# Side-chain replacements in a minibinder against a DUF1893 domain-containing protein

The target was a bacterial DUF1893 domain-containing protein, represented by this sequence: MKEWQEKIDDLQQAGLTLQVEKAGRVIFASAEPMLKPLLLCLQRRRSDMAGATVIDKIVGRAAAYLCVEGKVAEVITPLASHGAQEVLQQAGIPLQAQRVVAQIMNRDNTGPCPMEQLAGQARSAEEFYQALSARIAVKQAQE

The starting design was a 65-residue minibinder: SGSNMSPEERFEEMDRTEERYRAYKRGDISLKEFFKGMSPALQNWFILFFAIERGVEPEEIRRLL

Co-folded model of the target and the binder:
């Protein structure tokens, strides 16, 4: 078994959705779903995230853009999309995926999920991160 | 709910869903209750999420709903 496949198994056994490692240490981990954990890691641990390995349960174009913005060294996932492959390849970031699918889509022809749709409209990781961060900043200000 | 949610509505749905996910993990609500009222796009995300977790095809998750 390859070492990156063991990291996917470890993530599953720990009940986690995201683990970020650097130099053999876990710098961030979450069991929370969706894109928010990766976004929080980027916002709170940006300098630690640079050069880290990201193990994430599902990597679409949106998650890939956040990994590029964080300057991660490697992405490991049980499931990635073609969009994630394109984004990470253009950034020179290795991707290890058990399965790759054309899109992470709704089966009822309602299109990609909202985060993947937003990511598909962005032209760069920076553009996507700024658009997503603006939405979170507005939500926080409305408290 | 709604098929044409604004970005703000999607953010609010995501927050509510995080709380409902924790309730599901604690056993306070069922899988069917967790998915009740969820937008189609977010449903698809969680169908894939649970399929990966259980090592099954997404259709097997759909049959439980």
């Amino acid at each position: 078994m390859k070492e990156w496949q063991e990291k996917i198994d470890d993530l599953q056994q720990a009940g986690l959705t995201l683990q970020v490692e650097k130099a053999g240490r876990v710098i961030f981990a979450s069991a929370e779903p969706m894109l928010k954990p990766l976004l929080l890691c980027l916002q709170r641990r940006r300098s630690d995230m640079a050069g880290a390995t990201v193990i994430d349960k599902i990597v679409g174009r949106a998650a890939a853009y956040l990994c590029v913005e964080g300057k991660v060294a490697e992405v490991i996932t049980p499931l990635a999309s073609h969009g994630a492959q394109e984004v990470l390849q253009q950034a020179g970031i290795p991707l290890q995926a058990q399965r790759v699918v054309a899109q992470i889509m709704n089966r009822d022809n309602t299109g990609p999920c909202p985060m993947e749709q937003l990511a598909g409209q962005a032209r760069s990781a920076e553009e996507f991160y700024q658009a997503l961060s603006a939405r979170i900043a507005v939500k926080q200000a409305q408290e | 709910s709604g098929s044409n949610m604004s970005p703000e509505e999607r953010f609010e749905e995501m927050d509510r869903t995080e709380e409902r996910y924790r309730a599901y993990k604690r056993g306070d609500i069922s899988l069917k209750e967790f998915f009740k009222g969820m937008s189609p796009a977010l449903q698809n995300w969680f169908i894939l999420f649970f399929a990966i977790e259980r090592g099954v095809e997404p259709e097997e998750i759909r049959r439980l709903l």

All structures and binding effects described here were predicted by computation, and none is an experimental finding.

The target site combined nonpolar residues, including P33, M34, I58, I104 and P114, with charged ones such as E32, K36, R99, R135 and K139. Binder helix 1 lay against target P33, M34 and P114 and formed salt bridges with target E32, K36 and K139. Binder helix 3 shared target P33 and M34 and extended toward target I58, P78 and L79. Each mutant was compared with the current lead, the best design up to that point.

## Mutant 1: A41L and R62K

Binder A41, in helix 3, rested against target C113 and P114, while binder R62, in helix 4, lay against the like-charged target R107. Replacing them with leucine and lysine was predicted to impair binding, and the starting design remained the current lead.

L41 touched target N106 and P114, K62 had no lasting contact, and binder L48 lost target I104. The larger leucine may have displaced helix 3, although neither replacement was tested alone.

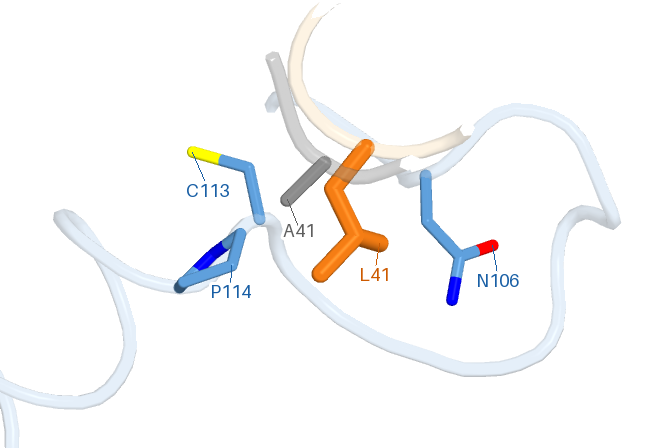
A41L near target N106, C113 and P114, with the old side chain in gray, the new one in orange and target residues in blue. In every panel, a dashed line is a polar contact in that particular model; only those that persist from model to model count as bonds in the text.

## Mutant 2: G2D

Binder G2, in the N-terminal loop, had no persistent contact with the target. Aspartate there left predicted binding essentially unchanged and was not kept. D2 only grazed target T110, probably too lightly to matter.

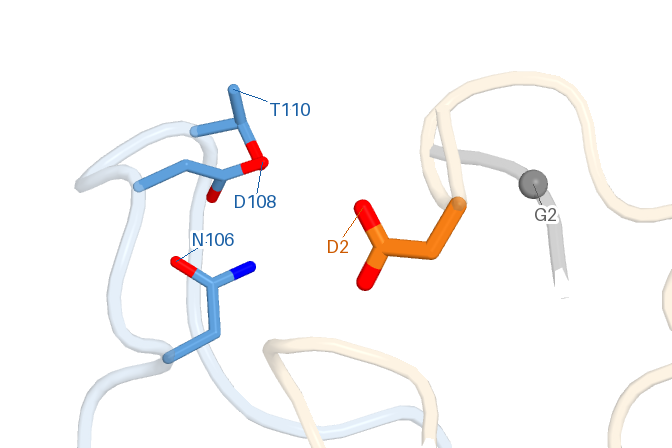
G2D near target N106, D108 and T110, with the old binder superimposed on the new pose.

## Mutant 3: P7L

Leucine replaced binder P7, a helix 1 residue that lay against target R135. The replacement was predicted to improve binding, and this mutant became the current lead.

L7 retained target R135 and also reached P114, Q117 and L118. Binder M14 gained target P114, while binder T17 and A41 lost target M34 and C113, respectively. The longer side chain may have covered more surface, or removing proline may have let the start of the helix settle differently.

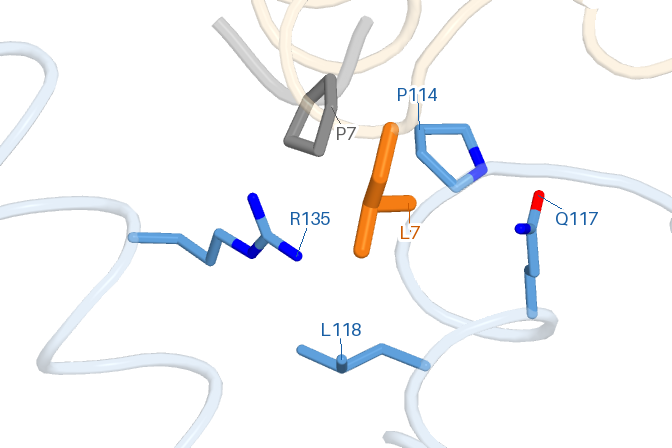
P7L with target P114, Q117, L118 and R135.

## Mutant 4: F49Y and I52A

In binder helix 3, F49 contacted target T17, P33, K57 and I58, and I52 contacted target K57, I58, P78 and L79. Changing them to tyrosine and alanine was predicted to destabilize the complex severely, so the current lead stood.

The mutant could not be placed reliably on the target, leaving its contacts unknown. Burying a hydroxyl without a partner and trimming a well-packed side chain can both be costly, and either might have been responsible.

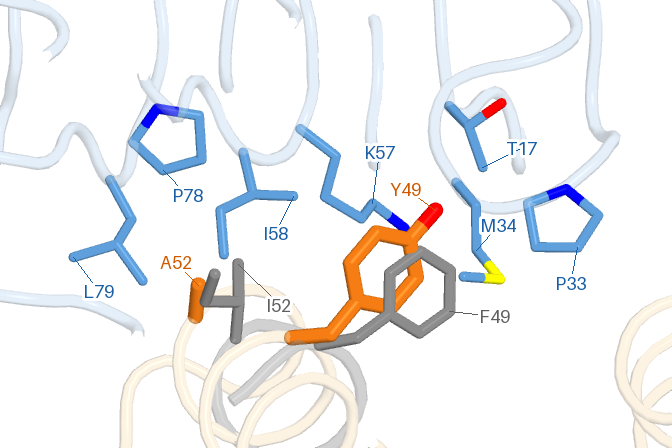
F49Y and I52A with target T17, P33, K57, I58, P78 and L79.

## Mutant 5: R22Q

Binder R22, in helix 1, formed a salt bridge with target E32. Glutamine in its place was predicted to impair binding and was discarded.

Q22 still hydrogen-bonded to target E32, but binder E18 no longer packed against target K36. In this background, a neutral amide was apparently a poorer partner for the carboxylate than arginine had been.

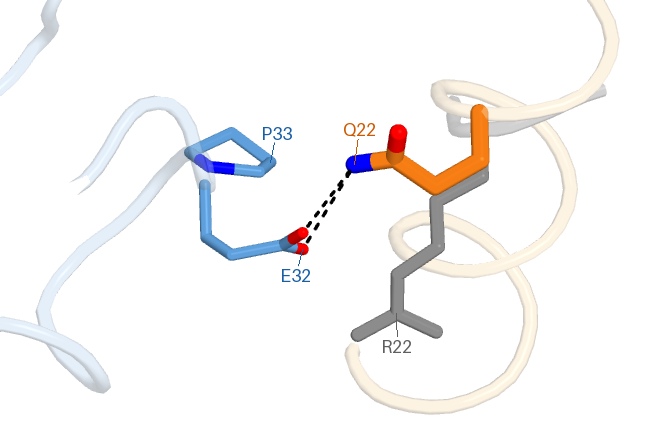
R22Q beside target E32 and P33.

## Mutant 6: E57V

Valine replaced binder E57, a loop residue that only brushed target R99 in the current lead. A large destabilization of the complex was predicted, and glutamate was retained.

No dependable binding arrangement emerged, and so light a contact did not explain so large an effect. E57 had formed a salt bridge with target R99 in the starting design, so its charge may have mattered; alternatively, branched valine may have suited the loop poorly.

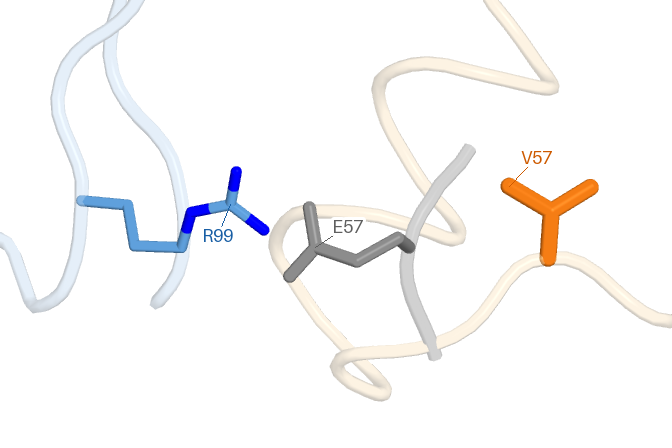
E57V near target R99, with the mutant superimposed on the earlier design's pose.

## Mutant 7: W45Y

Binder W45, in helix 3, sat against target M34 and I58. Its replacement with tyrosine was predicted to improve binding greatly, and the mutant, carrying P7L and W45Y, became the current lead.

Y45 preserved both contacts and added a hydrogen bond to the backbone of target M34. Binder T17 also regained its contact with that methionine. Tyrosine probably suited the site because it offered both a ring for the nonpolar side chains and a hydroxyl for the nearby backbone.

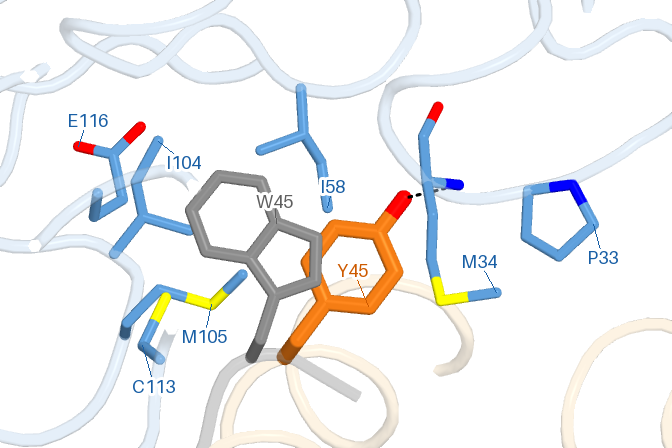
W45Y among target P33, M34, I58, I104 and M105.

## Mutant 8: E8D and M14E

In binder helix 1, E8 lightly touched target K139 and Q142, while M14 lay against target M34, P114 and M115. With aspartate and glutamate at these respective positions, the predicted stability of the complex was about the same, and the pair was not adopted.

D8 formed a salt bridge with target R135, whereas E14 kept only target M34. A gain might have offset a loss, or both changes might have mattered little.

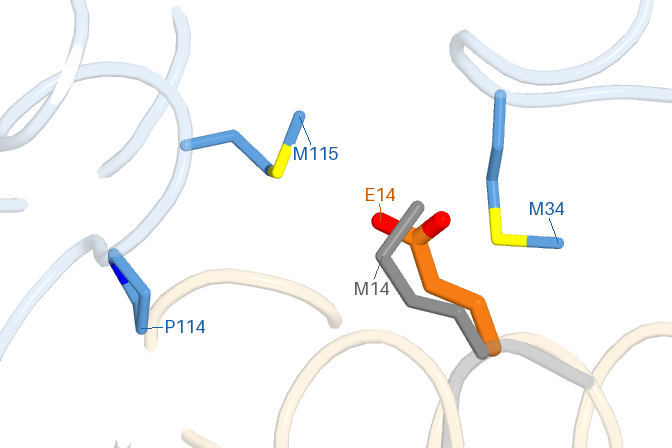
M14E with target M34, P114 and M115.

## Mutant 9: L7N and R22D

Binder L7 now contacted target P114 and R135, and binder R22 was salt-bridged to target E32. Replacing them with asparagine and aspartate had no clear effect on predicted binding, so the current lead was retained.

N7 met target L118, and D22 put a negative charge near target E32. Elsewhere, binder R10 gained packing and a hydrogen bond with target Q117, and binder L42 reached target P114. These gains may have compensated for the repulsion. Neither leucine at position 7 nor the salt bridge at position 22 appeared indispensable in every setting.

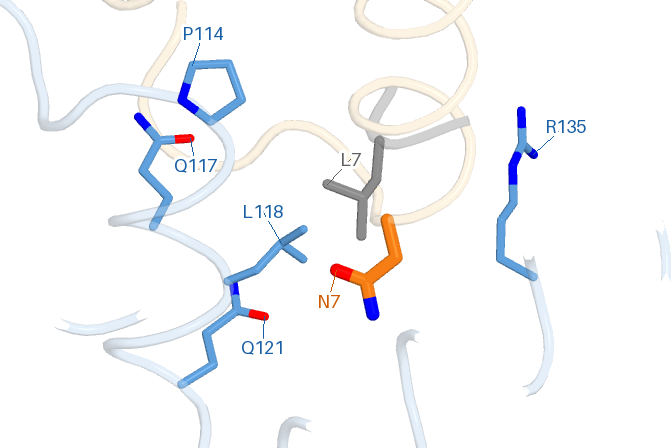
L7N with target P114, Q117, L118, Q121 and R135.

## Mutant 10: F11Y

Tyrosine replaced binder F11, whose ring projected from helix 1 against target P114, M115, L132 and R135. The complex was predicted to be about as stable as before, and the replacement was set aside.

Y11 kept these contacts except target L132. Binder L7 lost target R135, while binder R10 gained a hydrogen bond to target Q117. The aromatic ring probably preserved most of the useful packing.

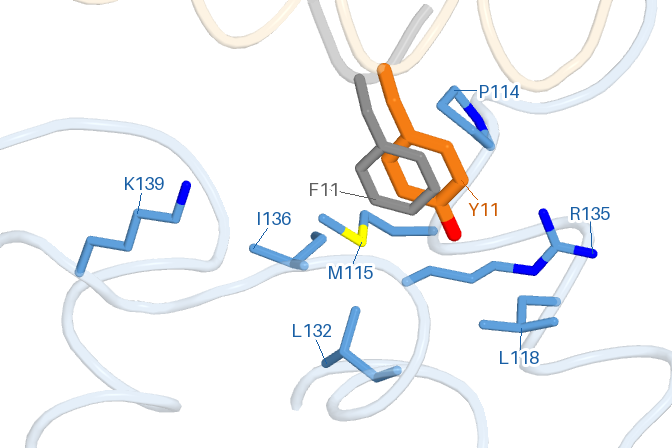
F11Y among target P114, M115, L132 and R135.

## Mutant 11: E8D

Binder E8, which skimmed target K139 and Q142, was now shortened to aspartate on its own. Predicted binding hardly changed, and E8 stayed. D8 again formed a salt bridge with target R135, suggesting that this ion pair barely repaid the cost of drawing its charges away from water.

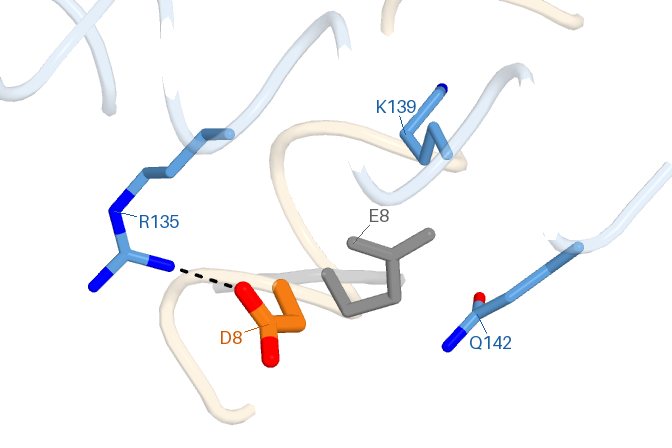
E8D with target R135, K139 and Q142.

## Mutant 12: G2D

Binder G2 still lacked a regular target partner when aspartate was tried in the design containing L7 and Y45. The replacement was predicted to be neutral for binding and was not carried forward. D2 made only glancing contact with target G111, consistent with a peripheral position.

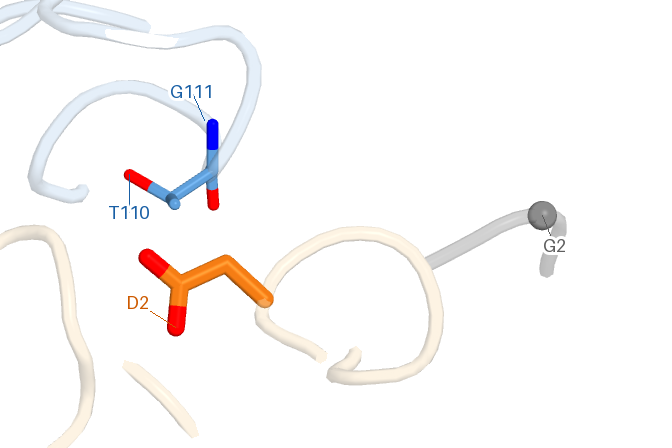
G2D near target T110 and G111, with the old binder overlaid on the new pose.

## Mutant 13: M14E

Binder M14, in contact with target M34, P114 and M115, was changed to glutamate alone. No appreciable change in binding was predicted, and methionine was kept.

E14 lost target M115 but held M34 and P114. Its methylene groups may have supplied enough of the packing. Together with mutant 11, this indicated that both replacements in mutant 8 were individually close to neutral.

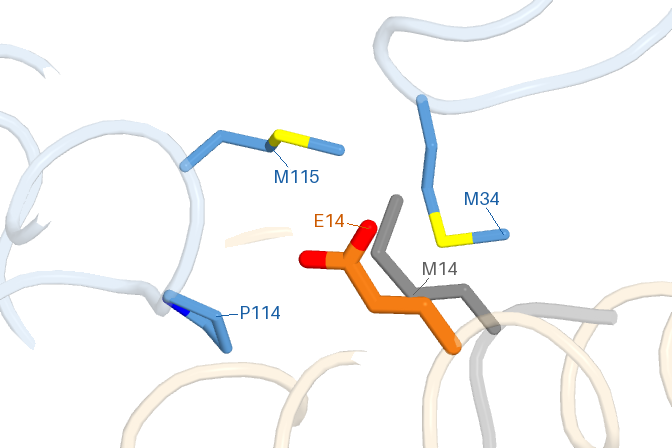
M14E beside target M34, P114 and M115.

## Mutant 14: D15S

Binder D15, in helix 1, formed a salt bridge with target K139 but also lay near the negatively charged target E143. Serine was predicted neither to stabilize nor to destabilize the complex appreciably, and the current lead stood. S15 scarcely reached target K139; removing an attraction and a repulsion together may have left little net change.

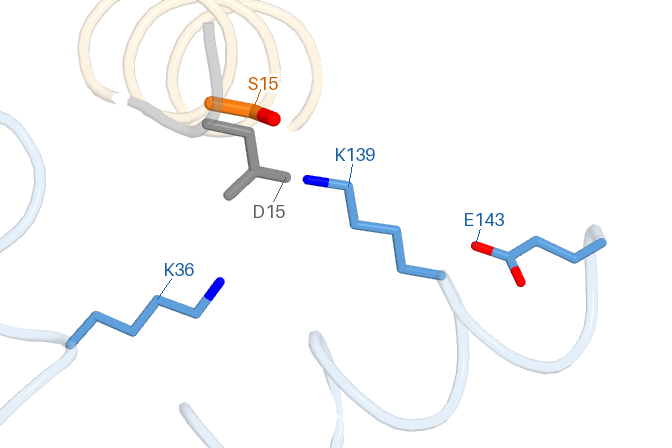
D15S with target K36, K139 and E143.

## Mutant 15: E18A and L42N

Binder E18, in helix 1, lay against target M34 and formed a salt bridge with target K36, while binder L42, in helix 3, just reached target M34. Their replacement with alanine and asparagine was predicted to stabilize the complex. Both joined P7L and W45Y in the current lead.

The new side chains made only faint contacts, A18 with target E32 and M34, and N42 with target P112, C113 and P114. Farther away, binder M5 gained target P114, binder L7 gained target L132, and binder R10 hydrogen-bonded to the backbone of target P114. The benefit may therefore have come from a reseating of helix 1, though it could not be assigned to either replacement.

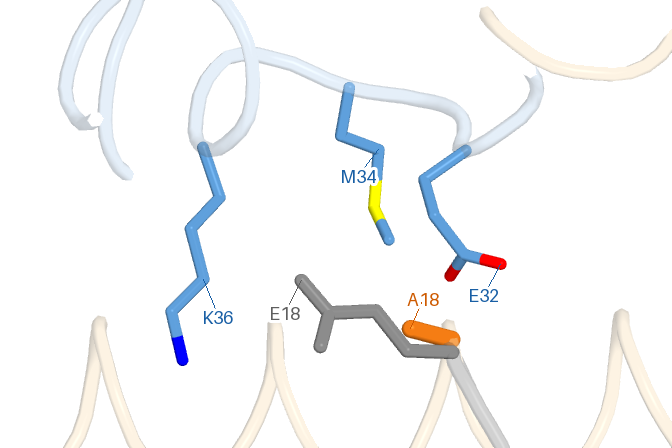
E18A with target E32, M34 and K36.

## Mutant 16: G2D

In the current lead, binder G2 lightly touched target Q117. Aspartate once more left predicted binding much as it was and was not adopted. D2 made the same marginal contact, again suggesting that this end of the chain contributed little.

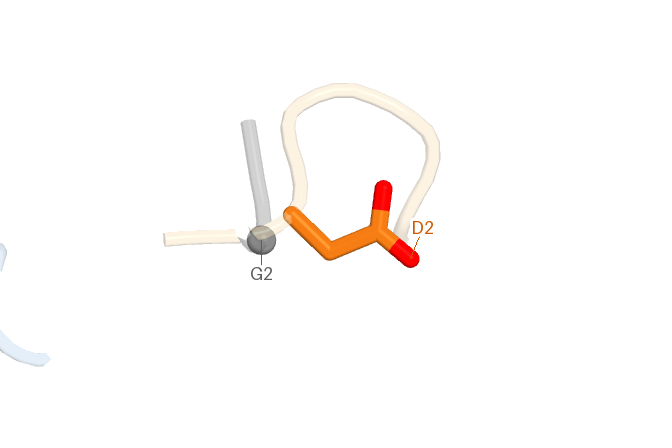
G2D, with no target residue near enough to be drawn.

## Mutant 17: A41G and F46M

In binder helix 3, A41 rested on target P112, and F46 covered target P33 and M34. Glycine and methionine at these positions were predicted to impair binding, and neither was kept.

G41 only skimmed target G111, P112 and C113. M46 retained target P33 but lost M34, and binder Y45 lost its hydrogen bond to the target M34 backbone. A more flexible helix, the missing aromatic ring, or both may have loosened the packing that positioned Y45.

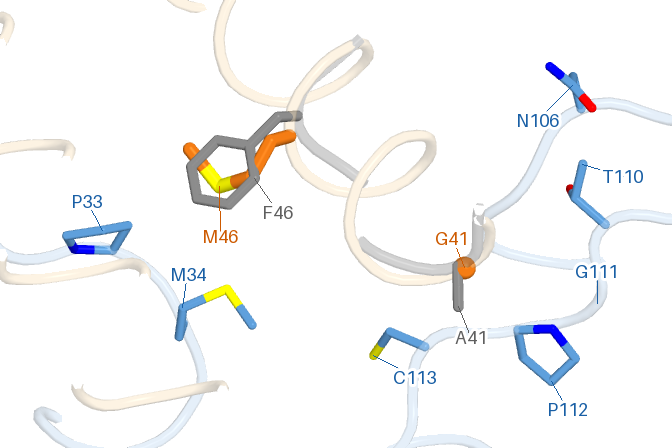
A41G and F46M with target P33, M34, G111, P112 and C113.

## Mutant 18: F11R and P40A

Binder F11 now nestled against target L39, M115, L132 and R135, whereas binder P40, in helix 3, had no consistent target contact. Replacing them with arginine and alanine was predicted to impair binding severely, and the pair was rejected.

The mutant's position on the target was too uncertain to assign contacts. Arginine would have brought a positive charge into a largely nonpolar patch beside target R135, a plausible cause, but a structural role for the proline could not be excluded.

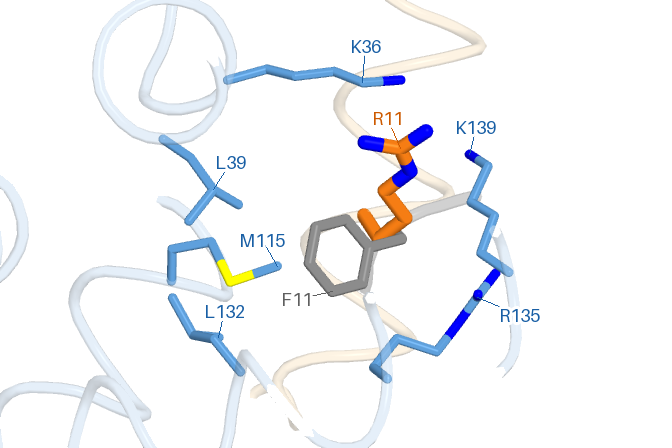
F11R near target L39, M115, L132 and R135, with the mutant overlaid on the earlier design's pose.

## Mutant 19: R22M

Methionine replaced binder R22, which both packed against target E32 and paired with its charge. The change was predicted to destabilize the complex, so arginine stayed.

M22 still lay against target E32, and binder A18 gained target P33, but the salt bridge was gone. As with glutamine, its loss was the likely cost. Aspartate had been tolerated here only alongside L7N and new contacts elsewhere.

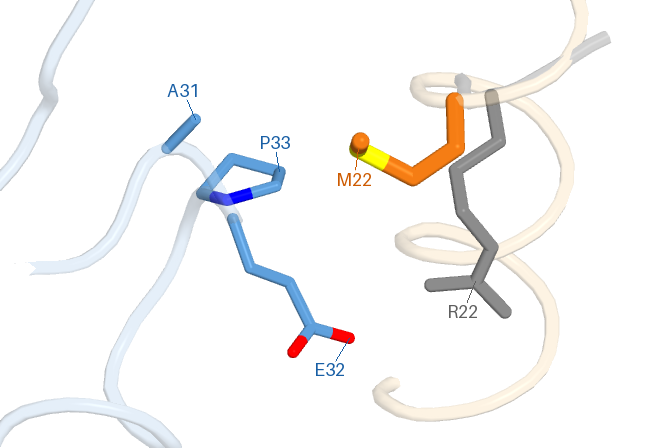
R22M with target A31, E32 and P33.

## The design carrying P7L, E18A, L42N and W45Y

The best design overall was mutant 15, which had a confidently modelled interface and was predicted to bind far better than the starting design.

Its sequence was: SGSNMSLEERFEEMDRTAERYRAYKRGDISLKEFFKGMSPANQNYFILFFAIERGVEPEEIRRLL

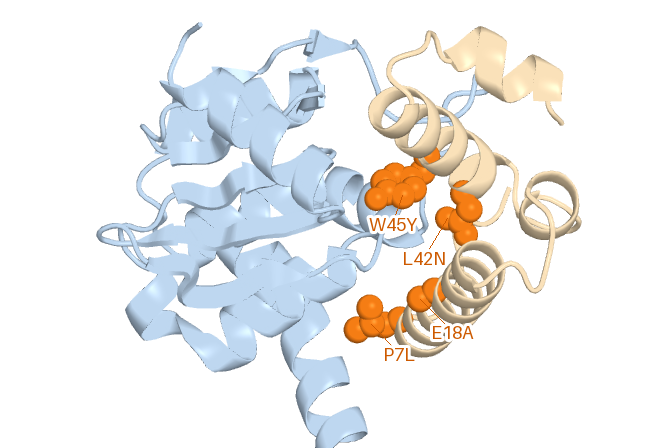
The whole final complex, with the target in pale blue, the binder in pale orange and side chains that differ from the start as orange spheres.

The predictions favored an aromatic and aliphatic face on binder helix 3, with Y45, F46, F49 and I52 covering target P33, M34, I58 and their neighbors. Tyrosine at position 45 gave the largest predicted gain, combining packing with a hydrogen bond to the target backbone. On binder helix 1, they favored an aromatic ring at position 11 facing target M115, and leucine over proline at position 7. Alanine at 18 and asparagine at 42 were favored as a pair.

Among the binder's charged residues, the predictions supported keeping R22 opposite target E32 and E57 near target R99, whereas positions 2, 8, 14 and 15 accepted the replacements tried without benefit. The single changes they advised against were glutamine or methionine at 22 and valine at 57. With less certainty about the individual cause, they also disfavored the pairs that enlarged binder A41, removed the ring of F46, put a charge at position 11, or altered F49 and I52 together.